The target was a barstar (barnase inhibitor) domain-containing protein from Propionibacteriales.

Target sequence: MTAAWTCLADELGLDGQRMLFADASRRPELLAGCQDAGYTVVALDTQGVSRFRAAQAALATALRLPASAGRNLDALADSLGDLARYWPDAPRLVLAWSHPEQLMLDDERGWFRLVEVLANASDRLWQGEGDDPDDRLFETLVLIEGYAS

Starting minibinder sequence: QDELIEILREAYYSDGDDIDAVVDILLSMTEERFERVLEEFQSQGDLELLRYYKPRFRTARIIRALRERREQQ

In silico complex, binder last:
Amino acid sequence: MTAAWTCLADELGLDGQRMLFADASRRPELLAGCQDAGYTVVALDTQGVSRFRAAQAALATALRLPASAGRNLDALADSLGDLARYWPDAPRLVLAWSHPEQLMLDDERGWFRLVEVLANASDRLWQGEGDDPDDRLFETLVLIEGYAS
Amino acid sequence: QDELIEILREAYYSDGDDIDAVVDILLSMTEERFERVLEEFQSQGDLELLRYYKPRFRTARIIRALRERREQQ
């Protein structure tokens, strides 16, 4: 089954695409909005995680990817390209990422590398008119404590 | 200013092999410079560059705010 394209940012009243940022206090309302828009919500919490390798491993586990996706960025990118294999019944997925702040502060380059892999996966997973049953709408929702838009 | 914009444009079109250099640039830029770069991309109709760099500018802005918050504690 294929999904029609939609703009999750518009559904949530947020600015952006692929990588969305919002205040952590809005988590309950935003996740409800994702579910109302037909998204499967994948929760990731990196509280206390300071290095991108640990965050990558947690991300791979949350998305039910092979263990190799947690150890190698190229393997993560490849596994994300196969998201339909791991989530065959979820045409719309949102990664709801809580408590990324220590990682962002302590491993700035690692954060940007993970963002790059995630954003590229989002672009790659939707390539056409939505006729391909392997197409996925994949978005990342980053929840920041004290976020000012 | 024009040199910075061309560096960011080149990085986007070169398959991203210089991600570390781009990150260094993004983390060193002031908020005023972000705004001018975004205005330039918008005025030229470079929608792909806007989409690519806008979330990265937001990340850099968040990192600055987090560092200020840590210093106040």

All structures and changes in binding described here were predicted by computation, and none was observed experimentally.

With lysine in place of Arg69, in the binder's fourth helix, predicted binding was essentially unchanged. The arginine had donated a hydrogen bond to the backbone of Glu145 in a target loop, whereas the shorter lysine only grazed that residue. The bond appeared dispensable, and the starting design remained the running best.

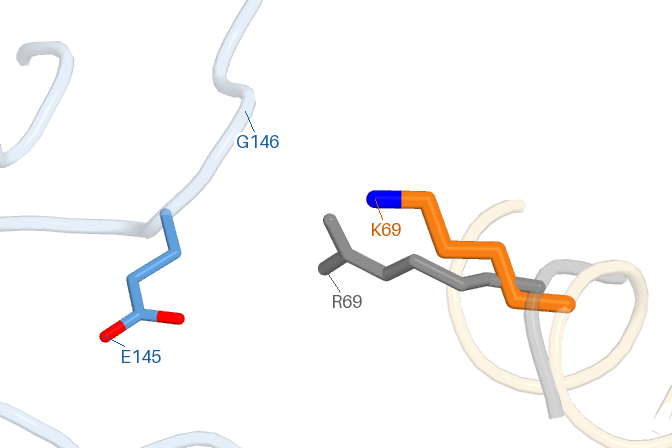
Lysine (orange) in place of the binder's Arg69 (gray), with target residues Glu145 and Gly146 in blue. Throughout, dashed lines are the polar contacts of just the one model drawn; the description keeps to bonds found in a majority of the models.

A variant with tyrosine in place of Asp24, in the second helix, and methionine in place of Arg70, in the fourth, scored below the running best and was dropped. Tyr24 gave up a salt bridge to the target's Arg109 and found no stable partner. Met70 still lay against the target's Leu105 but, being uncharged, could not keep the salt bridge to Asp106. Either lost charge pair might have contributed.

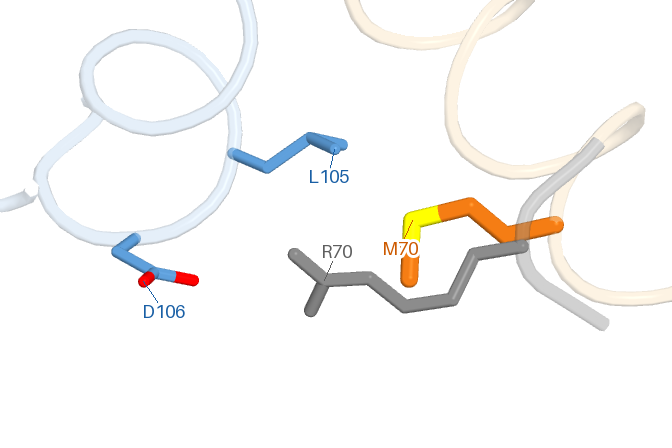
Methionine in place of Arg70, beside the target's Leu105 and Asp106.

Tyrosine in place of Asp24, now combined with aspartate in place of Pro55 in the fourth helix, had a roughly neutral predicted effect and was not kept. The bridge to Arg109 disappeared again, and Asp55 lost the proline's faint contact with the target's Met19 and Phe21. This cast suspicion on the Arg70 swap in the preceding variant, although neither of that variant's swaps was tested alone.

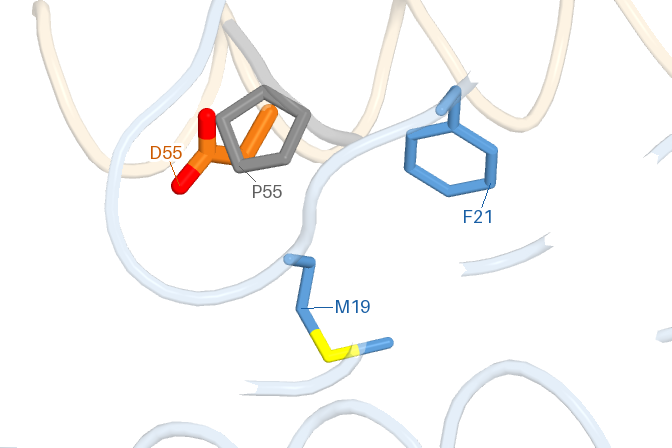
Aspartate in place of Pro55, near the target's Met19 and Phe21.

Predicted affinity decreased sharply with tyrosine in place of Leu66, in the fourth helix. The leucine had rested on Glu101, Met104 and Leu105 of a target helix. Tyrosine exchanged Met104 for Ile144 and hydrogen-bonded to the backbone of Glu145, while the binder's Arg70 lost touch with Leu105 and its Arg58 lost a hydrogen bond to the target's Asp15. The bulky ring may have fitted poorly here, and leucine was retained.

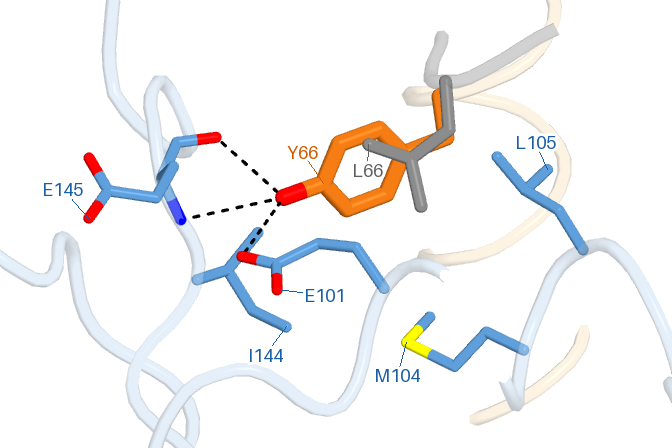
Tyrosine in place of Leu66, among the target's Glu101, Met104, Leu105, Ile144 and Glu145.

Histidine in place of Leu27, in the second helix, left predicted binding about where it was. Leucine had scarcely reached the target's Glu108, whereas the polar ring both lay against it and formed a hydrogen bond. Other contacts came and went, including a loss between the binder's Leu66 and the target's Met104, so gains and losses may have cancelled. The swap was not adopted.

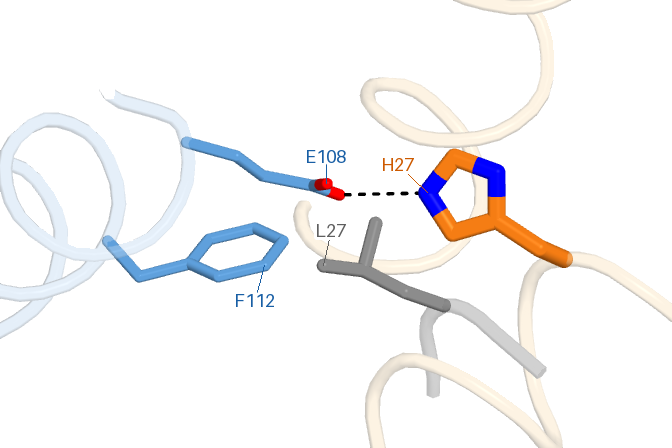
Histidine in place of Leu27, with the target's Glu108 and Phe112.

Asparagine in place of Thr59, in the fourth helix, was expected to enhance affinity, and this variant became the running best. Like threonine, asparagine hydrogen-bonded to the target's Trp111 and touched Phe112, but its other packing shifted from Trp111 to Phe21. The binder's Ile63 also gained contact with Phe112. The longer, flat amide plausibly fitted better among these aromatic rings while still supplying a polar partner for the tryptophan.

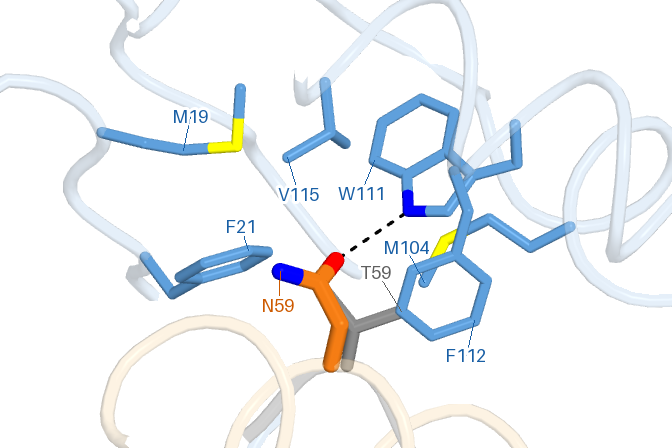
Asparagine in place of Thr59, with target residues including Phe21, Trp111 and Phe112.

The predicted effect of methionine in place of Leu66 was strongly negative, and the swap was discarded. Methionine met the same target residues as leucine, namely Glu101, Met104 and Leu105, although the binder's neighbouring Arg67 lost contact with Leu105. These small differences did not account for so large a decline. Keeping a side chain hydrophobic was evidently not sufficient at this position.

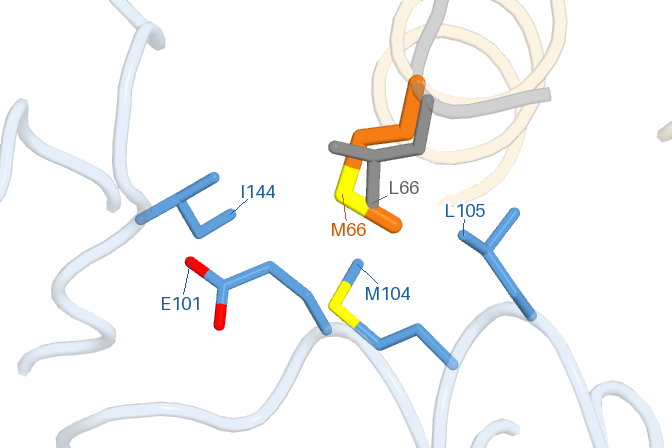
Methionine in place of Leu66, against the target's Glu101, Met104, Leu105 and Ile144.

A variant carrying asparagine in place of Arg51, in the fourth helix, scored level with the running best and was set aside. The arginine had formed a salt bridge with the target's Asp123 but also sat near the like charge of the target's Arg18. Asparagine made no lasting contact, so an attraction and a repulsion were removed together, perhaps offsetting each other.

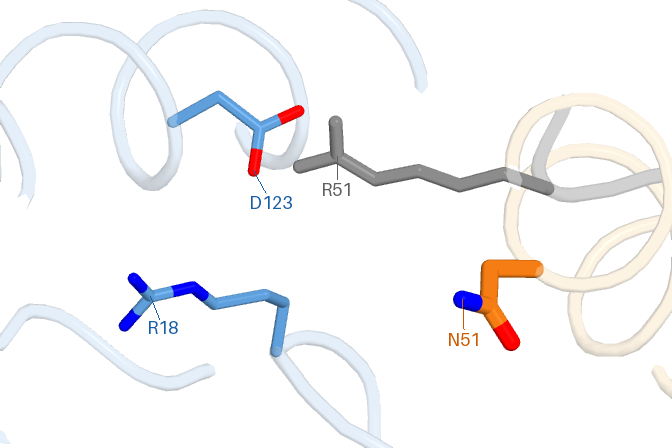
Asparagine in place of Arg51, near the target's Arg18 and Asp123.

With tyrosine in place of Arg51, predicted affinity increased, giving a new running best that also carried Asn59. Tyrosine likewise gave up the bridge to Asp123, avoided the repulsion from Arg18 and held no stable contact with the target. Since asparagine had removed the same charge without benefit, the contacts left this gain unexplained.

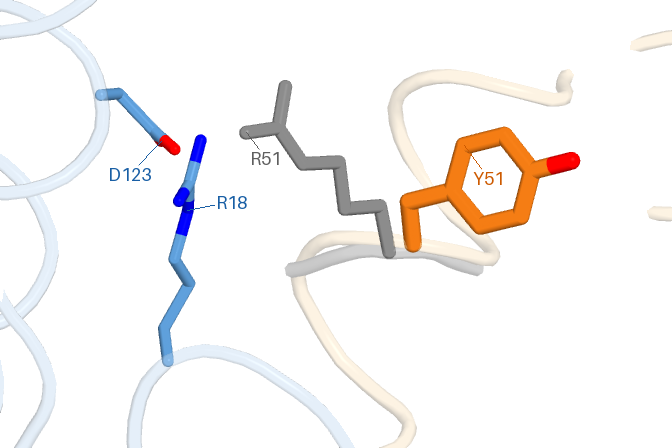
Tyrosine in place of Arg51, near the target's Arg18 and Asp123.

Leucine in place of Pro55, together with methionine in place of Arg56, improved predicted binding, and both fourth-helix swaps were carried forward. Where proline had made no consistent contact, leucine settled against the target's Met19, Phe21 and Val115. Methionine surrendered the arginine's salt bridge to Glu116 but lay along Phe112, Val115 and Glu116. The binder's Leu26 also gained contact with Phe112, and its Asn59 with Val115. Fuller burial of this nonpolar surface probably outweighed the lost charge pair, and removing a proline may have steadied the helix, but the two swaps' contributions could not be separated.

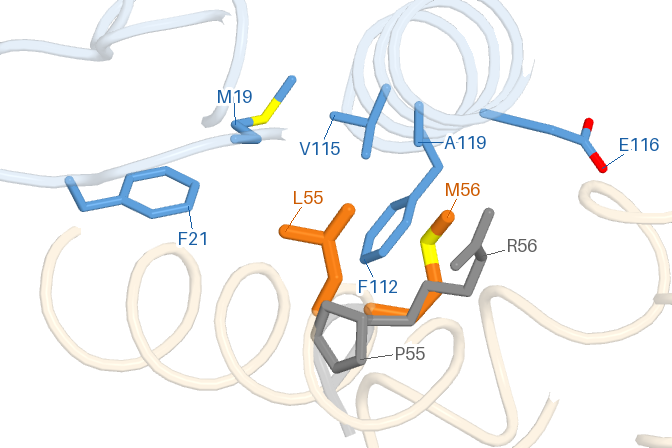
Leucine in place of Pro55 and methionine in place of Arg56, with target residues including Met19, Phe21, Phe112, Val115 and Glu116.

Arginine in place of Tyr51, a reversion, had little predicted effect, so tyrosine stayed. The arginine packed against the target's Gln17, which tyrosine had only brushed, and restored both the bridge to Asp123 and the unfavourable approach to Arg18. The earlier advantage of tyrosine was thus not evident alongside Leu55 and Met56.

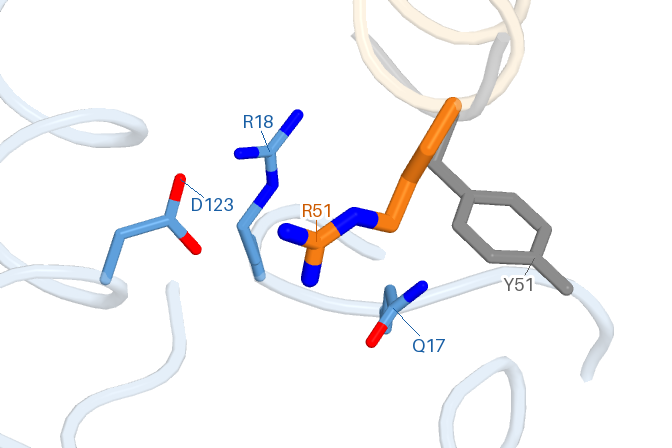
Arginine in place of Tyr51, with the target's Gln17, Arg18 and Asp123.

Predicted binding was effectively unchanged by isoleucine in place of Val37, in the third helix, and the running best stood. Neither residue engaged the target, so the extra carbon had no target surface to cover.

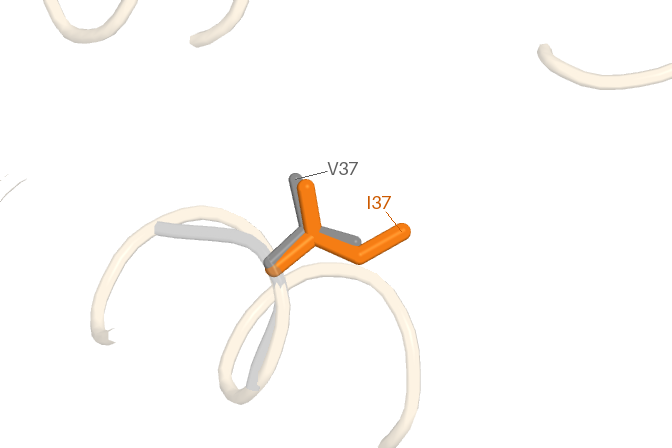
Isoleucine in place of Val37, with no target residue close enough to be drawn.

Lysine in place of Arg9, in the first helix, was expected neither to enhance nor to reduce affinity appreciably, and was not retained. The swap preserved a positive charge at a position that had no steady contact with the target before or after.

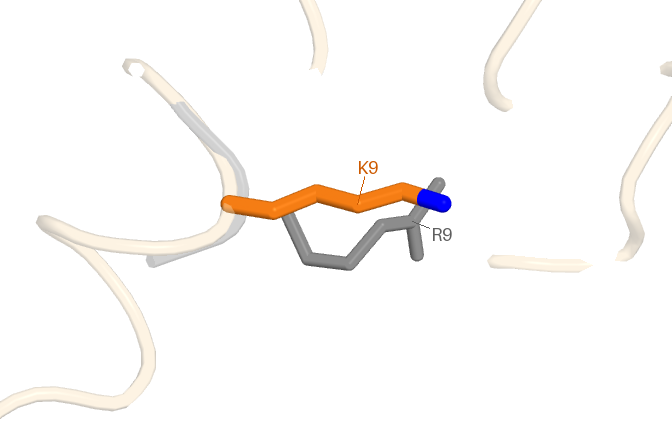
Lysine in place of Arg9, with no target residue near enough to appear.

A variant with leucine in place of the binder's Ile19, in the second helix, scored about the same as the running best and did not replace it. Isoleucine had touched the target's Phe112, Arg113 and Glu116, whereas leucine kept only Arg113. The lost contacts apparently contributed little, perhaps because other binder residues still covered Phe112 and Glu116.

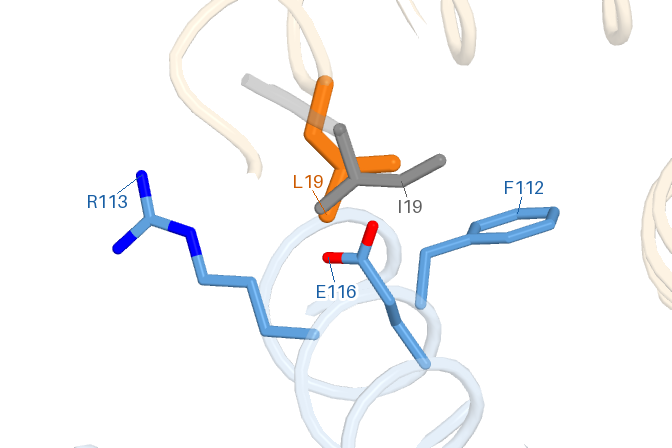
Leucine in place of Ile19, beside the target's Phe112, Arg113 and Glu116.

Serine in place of Gly16, in a binder loop, made no clear difference to predicted affinity, and glycine was kept. A glancing contact with the target's Glu116 gave way to an equally faint one with Asp74, and the added hydroxyl found no hydrogen-bonding partner on the target.

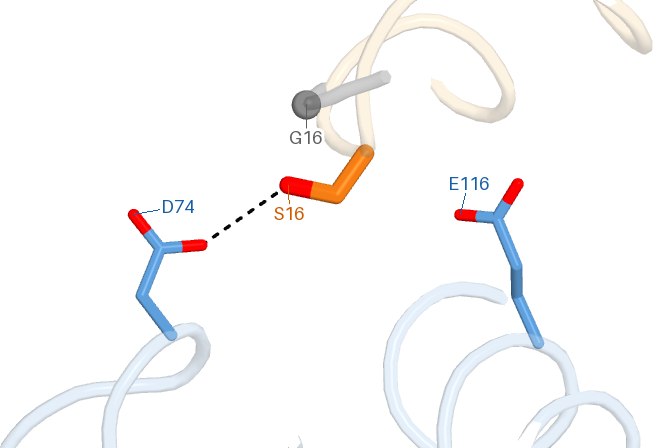
Serine in place of Gly16, with the target's Asp74 and Glu116.

For glutamine in place of Leu66, the predicted effect was close to neutral, and the running best was unchanged. Glutamine left the target's Glu101 and Met104, packed against Leu105 and Ile144, and hydrogen-bonded to the backbone of Glu145, while the binder's Arg69 lost its own bond to that residue. Tyrosine had made similar contacts and fared far worse, albeit in an earlier design. Neither this hydrogen bond nor hydrophobicity alone therefore explained the results at position 66.

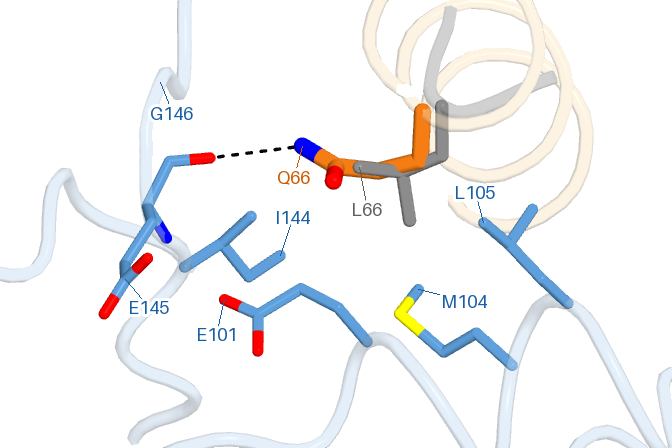
Glutamine in place of Leu66, with target residues including Met104, Leu105, Ile144 and Glu145.

The best design overall carried Tyr51, Leu55, Met56 and Asn59, all in the fourth helix. It scored far above the starting design, and its interface was predicted with confidence.

Final sequence: QDELIEILREAYYSDGDDIDAVVDILLSMTEERFERVLEEFQSQGDLELLYYYKLMFRNARIIRALRERREQQ

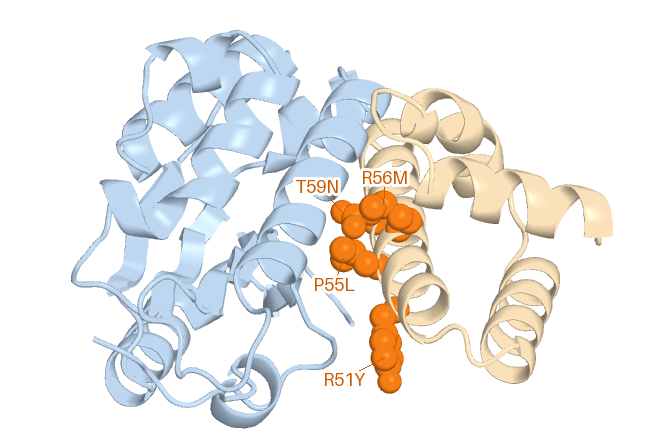
The whole final complex, with the target in pale blue, the binder in pale orange and the side chains that differ from the start as orange spheres.

Taken together, the predictions favoured a binder whose fourth helix covered the target's nonpolar surface at Met19, Phe21, Met104, Leu105, Phe112 and Val115. That meant aliphatic side chains at binder positions 55 and 56, supported only as a pair, and asparagine at 59 to hydrogen-bond with Trp111. Ile62, Ile63 and Leu66 continued this face, while Ile19, Val23, Leu26 and Leu27 of the second helix closed around Phe112.

Polar contacts bordered this core. The binder's Asp20, Asp24, Arg58, Arg67 and Arg70 paired with the target's Arg113, Arg109, Asp15, Glu108 and Asp106, respectively, and its Tyr52 hydrogen-bonded to Glu116. Most of these were never varied, and Asp24 seemed replaceable in one combination. Tyrosine was favoured at 51, though only in an earlier design.

The predictions argued most strongly against tyrosine or methionine at 66, where glutamine was tolerated but gained nothing, and also against the combination of Tyr24 and Met70. Conservative swaps away from the interface and an added hydrogen bond at position 27 brought no predicted benefit. What the models favoured was close packing over the target's hydrophobic patch, with a polar partner kept for Trp111.